# Shaping a nanobody interface against a DUF2147 protein

The target is a DUF2147 domain-containing protein from the bacterial family Beijerinckiaceae, and the sequence shown may be a single domain of it. The binding site consists mainly of beta strands, rich in hydrophobic side chains and glycines, together with loops that carry several polar and charged residues.

Target sequence: MNHLTAAAAAIIAALSSPSVASPAGEWRIADGTANVAIRSCGANFCGYVSWAKDSDMIGKPVLISMKPNGDVWAGSIVNARDGQKYIGRMSLRGEQVLKVEGCVLGGMICGGQQWSRLK

Starting nanobody: EVQLVESGGGLVKPGGSLRLSCAASGFTFSDGNHFWFRQAPGKEREFVSAIDPDGNTVYADSVKGRFTISRDNAKNSLYLQMNSLRAEDTAVYYCVTILFVNFQLALYWGQGTLVTVSS

Here is the predicted structure of the unmutated complex.
Amino acid sequence: MNHLTAAAAAIIAALSSPSVASPAGEWRIADGTANVAIRSCGANFCGYVSWAKDSDMIGKPVLISMKPNGDVWAGSIVNARDGQKYIGRMSLRGEQVLKVEGCVLGGMICGGQQWSRLK
Amino acid sequence: EVQLVESGGGLVKPGGSLRLSCAASGFTFSDGNHFWFRQAPGKEREFVSAIDPDGNTVYADSVKGRFTISRDNAKNSLYLQMNSLRAEDTAVYYCVTILFVNFQLALYWGQGTLVTVSS
């Protein structure tokens, strides 16, 4: 059982994980009317409209201070149109889908979208 | 325009069953988080049950084991099967959807359907 063979090295290489997927990147929102660029902001992630059908939305913040908490990032979601803030959560579903939730009534009622990675 | 139309309410004796339906239109039903709420006379609206886009369900303790929420995405319909009905289940039952669109949470309520449980 205690051996340092080339077979053990091959097994270790097979156990190598790919890079842990990050929420950073560019994401298309569920209805396709906007893209969100997510970037690091300190220890957290922040998101800004990078493209939108309504060009007045471009550049506006929509994810604020999304802090890591286990498998989820939690912070605020902002309605770019009127500035309304909601409790926000996001999590990765594989590498290509980001589940984004906004909550009202202190987190009791939540609605979600699935965003698709563009980059 | 978002519309939620409930049906299936009525008068039923204790121990009986009813099936409520909610026909939805004006949005992508399969993406929604859908809920049943109820309001008894003189009381505040209370949560009954929820179903998310993945089919995960949640129930209020007072209805667990008696009520079953379901969705049929092909028919844009939400259902509540109510068994072993009790007098305290008497209420107006509301179909509710929360949508997360363009970074805005919007809560939509149907007009309600009356369930009366009386001997």

None of these binders has been made or assayed; all structures and binding effects are predictions. Numbering is sequential along each chain and follows no antibody scheme.

The starting nanobody engages the site mostly through CDR3, using Ile98, Phe100, Phe103 and Leu105 among others, while its CDR1 residue Phe35 rests on target Ile109. Each mutant is compared with the parent sequence, meaning the best design up to that point.

## 1. F100M/L107N

The double mutant F100M/L107N is predicted to bind far worse. In the parent sequence, Phe100 lies against target Ile77, Val100, Glu101 and Gly111 to Gln113, whereas Leu107 only grazes target Ile109. The mutant cannot be placed reliably. Loss of the ring is the likelier cause, but the two effects are not separated.

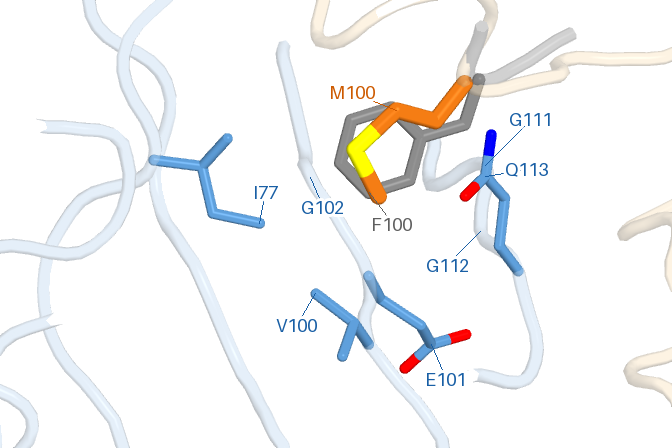
F100M near target Ile77, Val100 and Gln113, with the old side chain in gray, the new one in orange and target residues in blue. Throughout, dashed lines are the polar contacts of just the one model drawn; a bond that most other predictions lack is treated as absent in the text.

## 2. F100N

On its own, F100N is predicted to be severely damaging. No trustworthy bound structure emerges. Asparagine is small and polar, so it probably cannot replace the broad nonpolar face that phenylalanine presents to target Ile77 and the glycine pair Gly111 and Gly112.

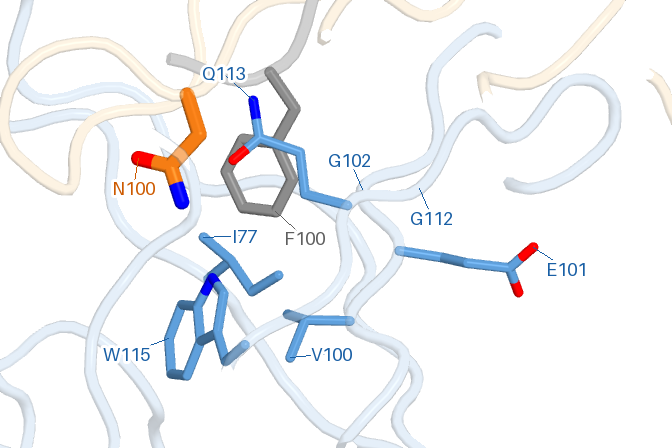
F100N beside target Ile77, Val100, Gly112 and Gln113.

## 3. N33Y/L105F

With N33Y/L105F, the modelled interface deteriorates. Binder Asn33 originally just brushes target Cys110 to Gly112, while binder Leu105 fits against target Tyr86, Gly102 and Cys103. Both replacements add bulk and may crowd these strands, although the mutant's placement is too uncertain to show this.

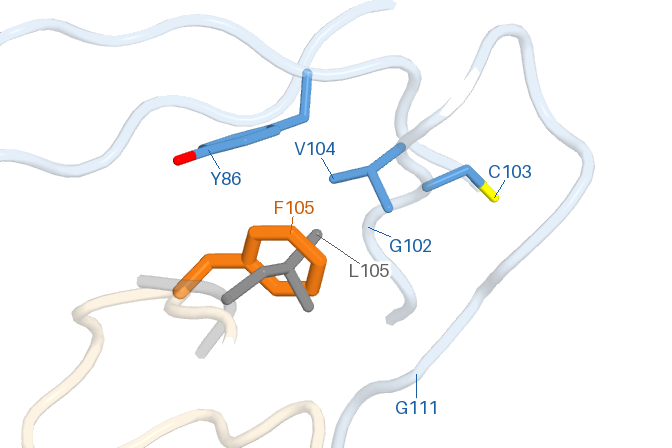
L105F near target Tyr86, Gly102 and Cys103.

## 4. N102G

N102G is predicted to be advantageous, and the mutant becomes the parent sequence. The asparagine's hydrogen bond to target Thr33 gives way to bonds from the glycine backbone to target Asp31 and Gln113. Glycine allows backbone angles that other residues disfavor, which may let CDR3 turn closer to the surface. Binder Phe103 also takes over from Gln104 in packing against target Asn79.

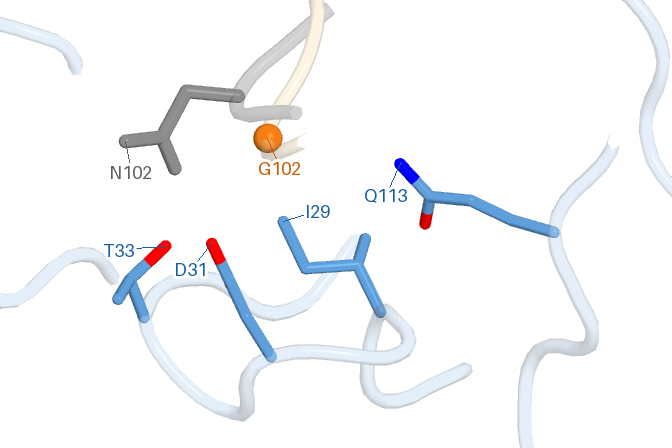
N102G among target Asp31, Thr33 and Gln113.

## 5. Q104L

The modelled interface improves with Q104L, which is carried forward. Glutamine hardly reaches target Asn79 and Tyr86, but leucine settles against Asn79, Ala80 and Arg81. Even polar residues offer carbon surfaces, and a compact hydrophobic side chain plausibly suits those here.

The whole nanobody also shifts, so the benefit may not be purely local. Its Ile98 moves from target Ile109 to Tyr86, and its Phe47 and Ala50 meet target Leu105 and Ile109, respectively.

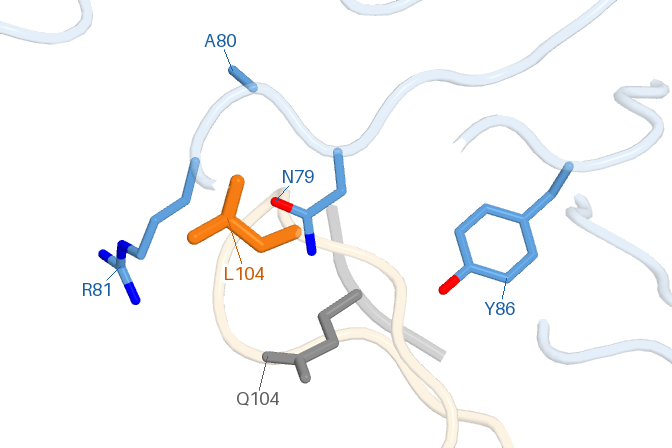
Q104L alongside target Asn79, Ala80 and Arg81.

## 6. L104F

L104F is predicted to be very harmful. Phenylalanine keeps the contact with target Asn79 but gives up Ala80 and Arg81. Hydrophobicity alone seems insufficient here: a rigid, flat ring may follow this loop less well than branched leucine does.

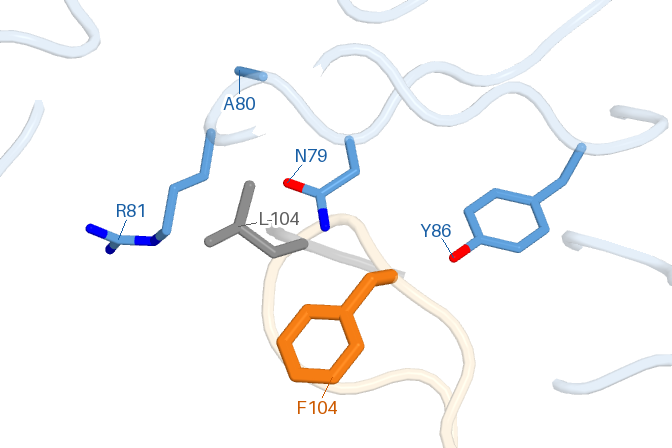
L104F with target Asn79, Ala80, Arg81 and Tyr86.

## 7. L105P

Predicted binding is much worse with L105P. In the parent sequence, Leu105 contacts target Tyr86 and Gly102, and its backbone hydrogen-bonds to target Asn79. Proline lacks an amide hydrogen and restricts the backbone, so it could disrupt both roles. There is no dependable model of the mutant complex to confirm this.

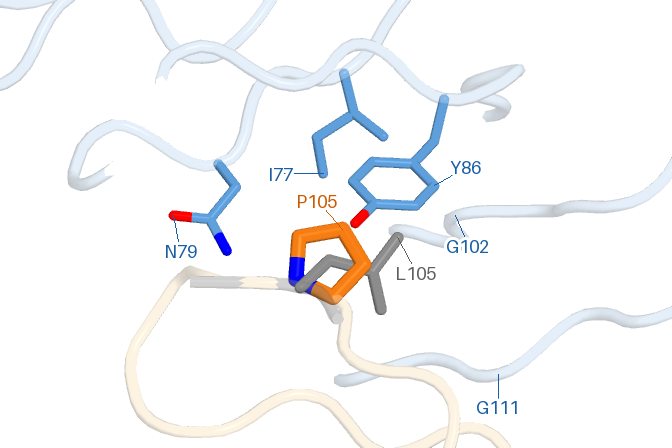
L105P near target Asn79, Tyr86 and Gly102.

## 8. F35V/F100S

Under F35V/F100S, the modelled interface deteriorates sharply. Binder Val35 still touches target Ile109. Binder Ser100 hydrogen-bonds to the backbone of target Gly112, but the ring's packing along Gly111 to Gln113 is gone. The polar bond is probably a poor exchange, though the smaller residue at position 35 may share the blame.

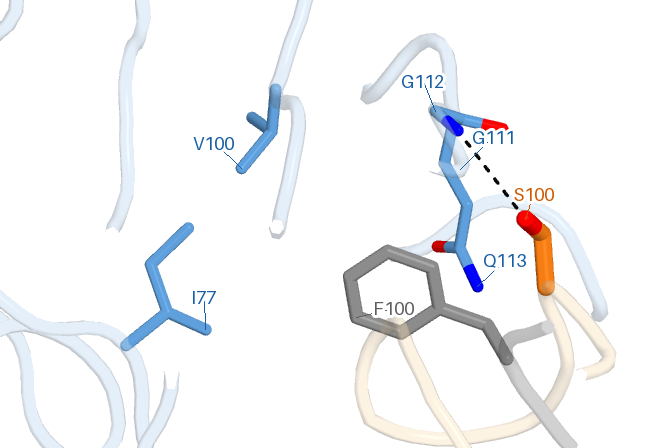
F100S beside target Gly111, Gly112 and Gln113.

## 9. V58Q/A106Y

V58Q/A106Y is predicted to bind better, and both mutations join the parent sequence. Binder Tyr106 lies against target Asn79, which alanine scarcely reached. In CDR2, Gln58 loses valine's contact with target Met108 and finds no stable partner, while framework Phe37 picks up target Met108 and Ile109. The longer reach of tyrosine is an appealing explanation, but neither mutation is examined alone.

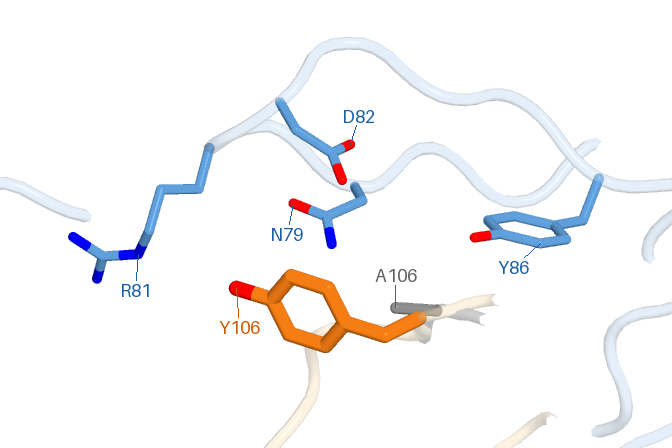
A106Y near target Asn79, Arg81, Asp82 and Tyr86.

## 10. F100I

F100I is predicted to be highly damaging. Isoleucine touches the same target stretch as phenylalanine, Gly111 to Gln113, so the local contacts do not explain the result. Elsewhere, binder Ile98 loses target Tyr86 and binder Tyr106 loses target Asn79. Glycines leave the target backbone exposed, and a flat ring may cover it better than a beta-branched side chain.

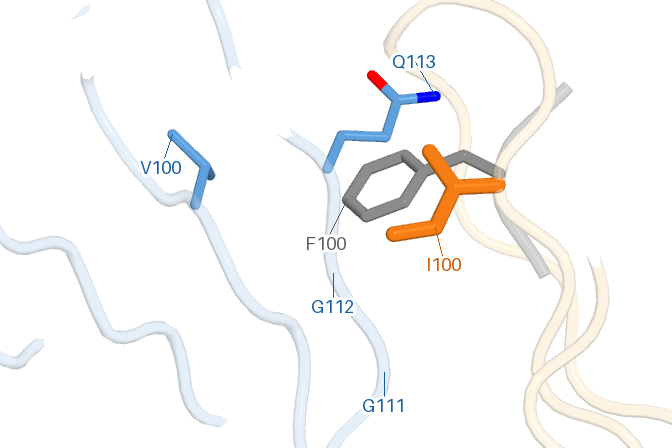
F100I with target Val100, Gly111, Gly112 and Gln113.

## 11. F103P/L107V

The pair F103P/L107V is predicted to be helpful and is kept. Binder Pro103 retains target Ile29, Ala34 and Val49, though it no longer reaches Met57 or Val62. Binder Val107 keeps target Val104 and packs against Tyr86, where leucine made a backbone hydrogen bond.

In CDR1, Asn33 gains packing against target Gly111 and a hydrogen bond to the Gly112 backbone, and Phe35 reaches target Cys110. Proline may stiffen CDR3, or the smaller side chains may let the nanobody seat differently. The credit belongs to the pair.

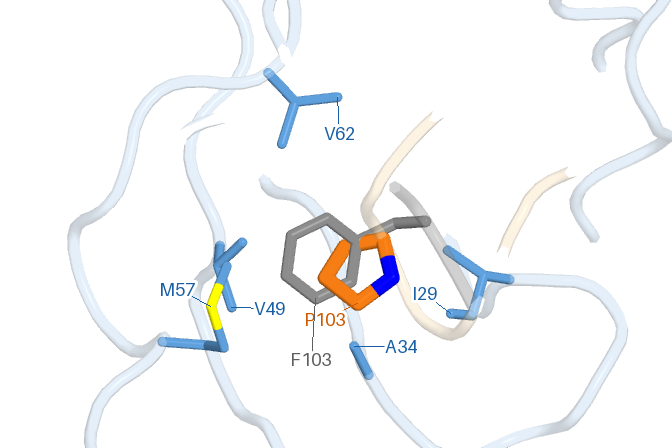
F103P facing target Ile29, Ala34, Val49, Met57 and Val62.

## 12. F35I/F100T

The F35I/F100T mutant is predicted to bind worse. Binder Ile35 holds target Ile109 but loses Cys110, and binder Thr100 holds target Gly112 and Gln113 but loses Ile77. The hydrogen bond from binder Asn33 also disappears. Each mutation replaces a ring with a smaller branched group, and the reduced coverage probably costs affinity in the model.

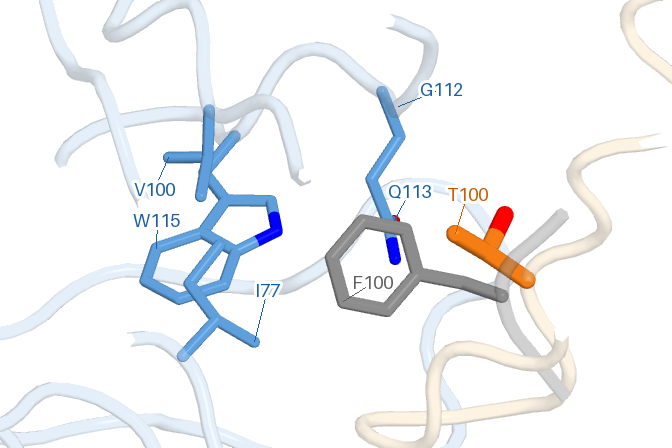
F100T near target Ile77, Gly112 and Gln113.

## 13. G102W/Y106T

With G102W/Y106T, the modelled interface deteriorates greatly. Binder Trp102 trades glycine's backbone bond to target Asp31 for packing against Ile29, Ala34, Val49 and Met57, largely the patch that Pro103 covers in the parent sequence. The nanobody shifts, its CDR1 loses contacts, and its Thr106 fails to hold target Asn79. Tryptophan may be displacing the loop, although the loss of tyrosine could matter too.

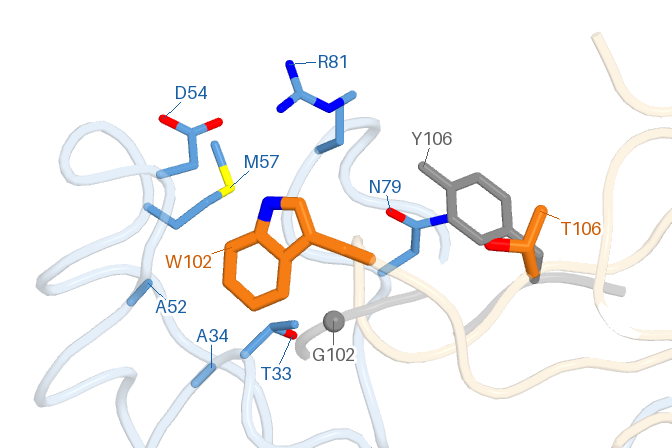
G102W/Y106T with target Ala34, Met57, Asn79 and Arg81.

## 14. V107S

V107S is predicted to be strongly harmful. Serine makes a backbone hydrogen bond to target Tyr86 but gives up valine's packing against Tyr86 and Val104. Since this is a single mutation, it suggests that these target residues need a nonpolar partner more than an extra hydrogen bond.

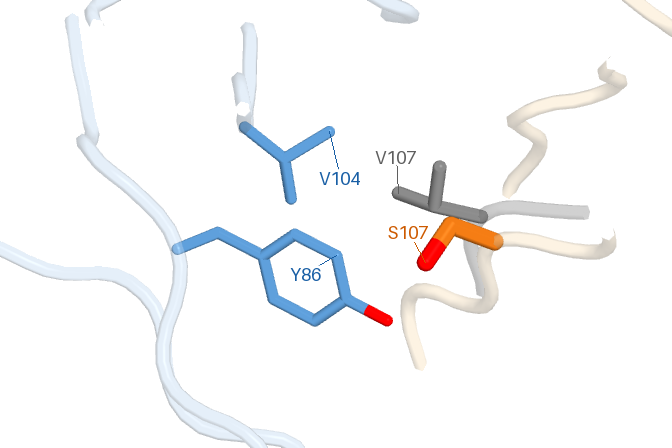
V107S beside target Tyr86 and Val104.

## 15. V96M

Predicted binding worsens with V96M. Valine is only marginally in contact with target Ile109, and methionine likewise with target Val104, so direct contacts explain little. The longer side chain may disturb its neighbors, since binder Phe35, Arg45 and Phe47 lose target Cys110, Leu105 and Met108, respectively.

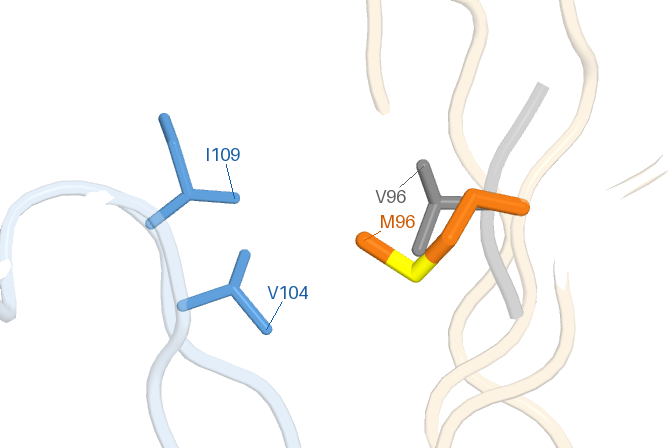
V96M near target Val104 and Ile109.

## 16. Y106T/V107P

Y106T/V107P is predicted to bind far worse. Binder Thr106 hydrogen-bonds to target Asn79 in place of tyrosine's packing, and binder Pro107 keeps target Tyr86 but loses Val104. Reduced packing or a backbone constrained by proline could be responsible, and this mutant cannot distinguish them.

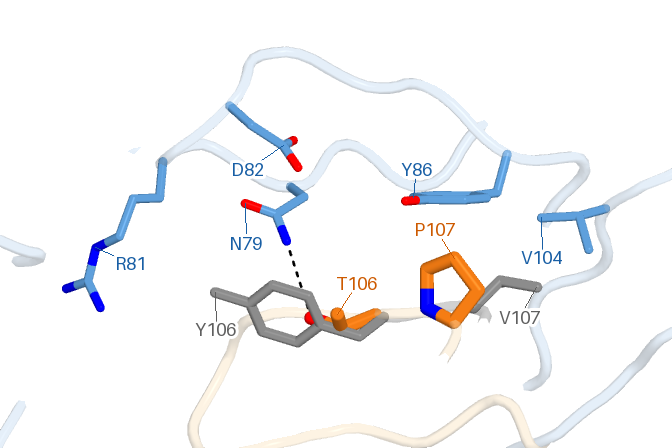
Y106T/V107P with target Asn79, Tyr86 and Val104.

## The resulting design and what the target favors

The best design is mutant 11, which carries V58Q/N102G/F103P/Q104L/A106Y/L107V and is predicted to bind far better than the starting nanobody, with a confidently modelled interface.

Final sequence: EVQLVESGGGLVKPGGSLRLSCAASGFTFSDGNHFWFRQAPGKEREFVSAIDPDGNTQYADSVKGRFTISRDNAKNSLYLQMNSLRAEDTAVYYCVTILFVGPLLYVYWGQGTLVTVSS

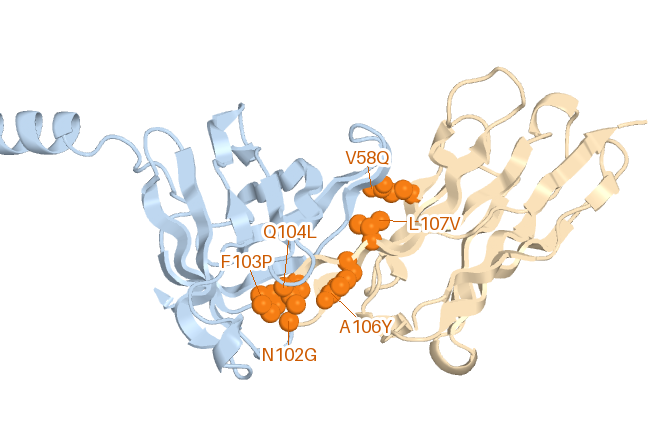
The whole final complex, with the target in pale blue, the binder in pale orange and side chains that differ from the start as orange spheres.

The predictions favor a largely hydrophobic CDR3 with closely matched shapes. Single mutations give the clearest evidence. They support phenylalanine at binder position 100, over target Ile77, Gly112 and Gln113, and glycine at 102, where the backbone bonds to target Asp31. They also support leucine at 104, against target Asn79 to Arg81, and a nonpolar residue such as valine at 107, against target Tyr86 and Val104. Binder Leu105, with its backbone bond to target Asn79, is preferred to proline.

Binder Pro103, on the patch formed by target Ile29, Ala34 and Val49, and binder Tyr106, on target Asn79, are each favored only as part of a pair. Around this core, binder Asn33, Phe35 and Ile98 cover target Ile109 to Gly112, while framework Phe37, Arg45, Phe47 and Trp109 meet the hydrophobic target residues Val104, Leu105, Met108 and Ile109.

The models argue against small or beta-branched replacements at binder position 100, phenylalanine at 104, proline at 105, serine at 107 and methionine at 96, and less directly against bulk at 102. At positions 100, 106 and 107, the mutants that exchange side-chain packing for a hydrogen bond are all predicted to bind much worse.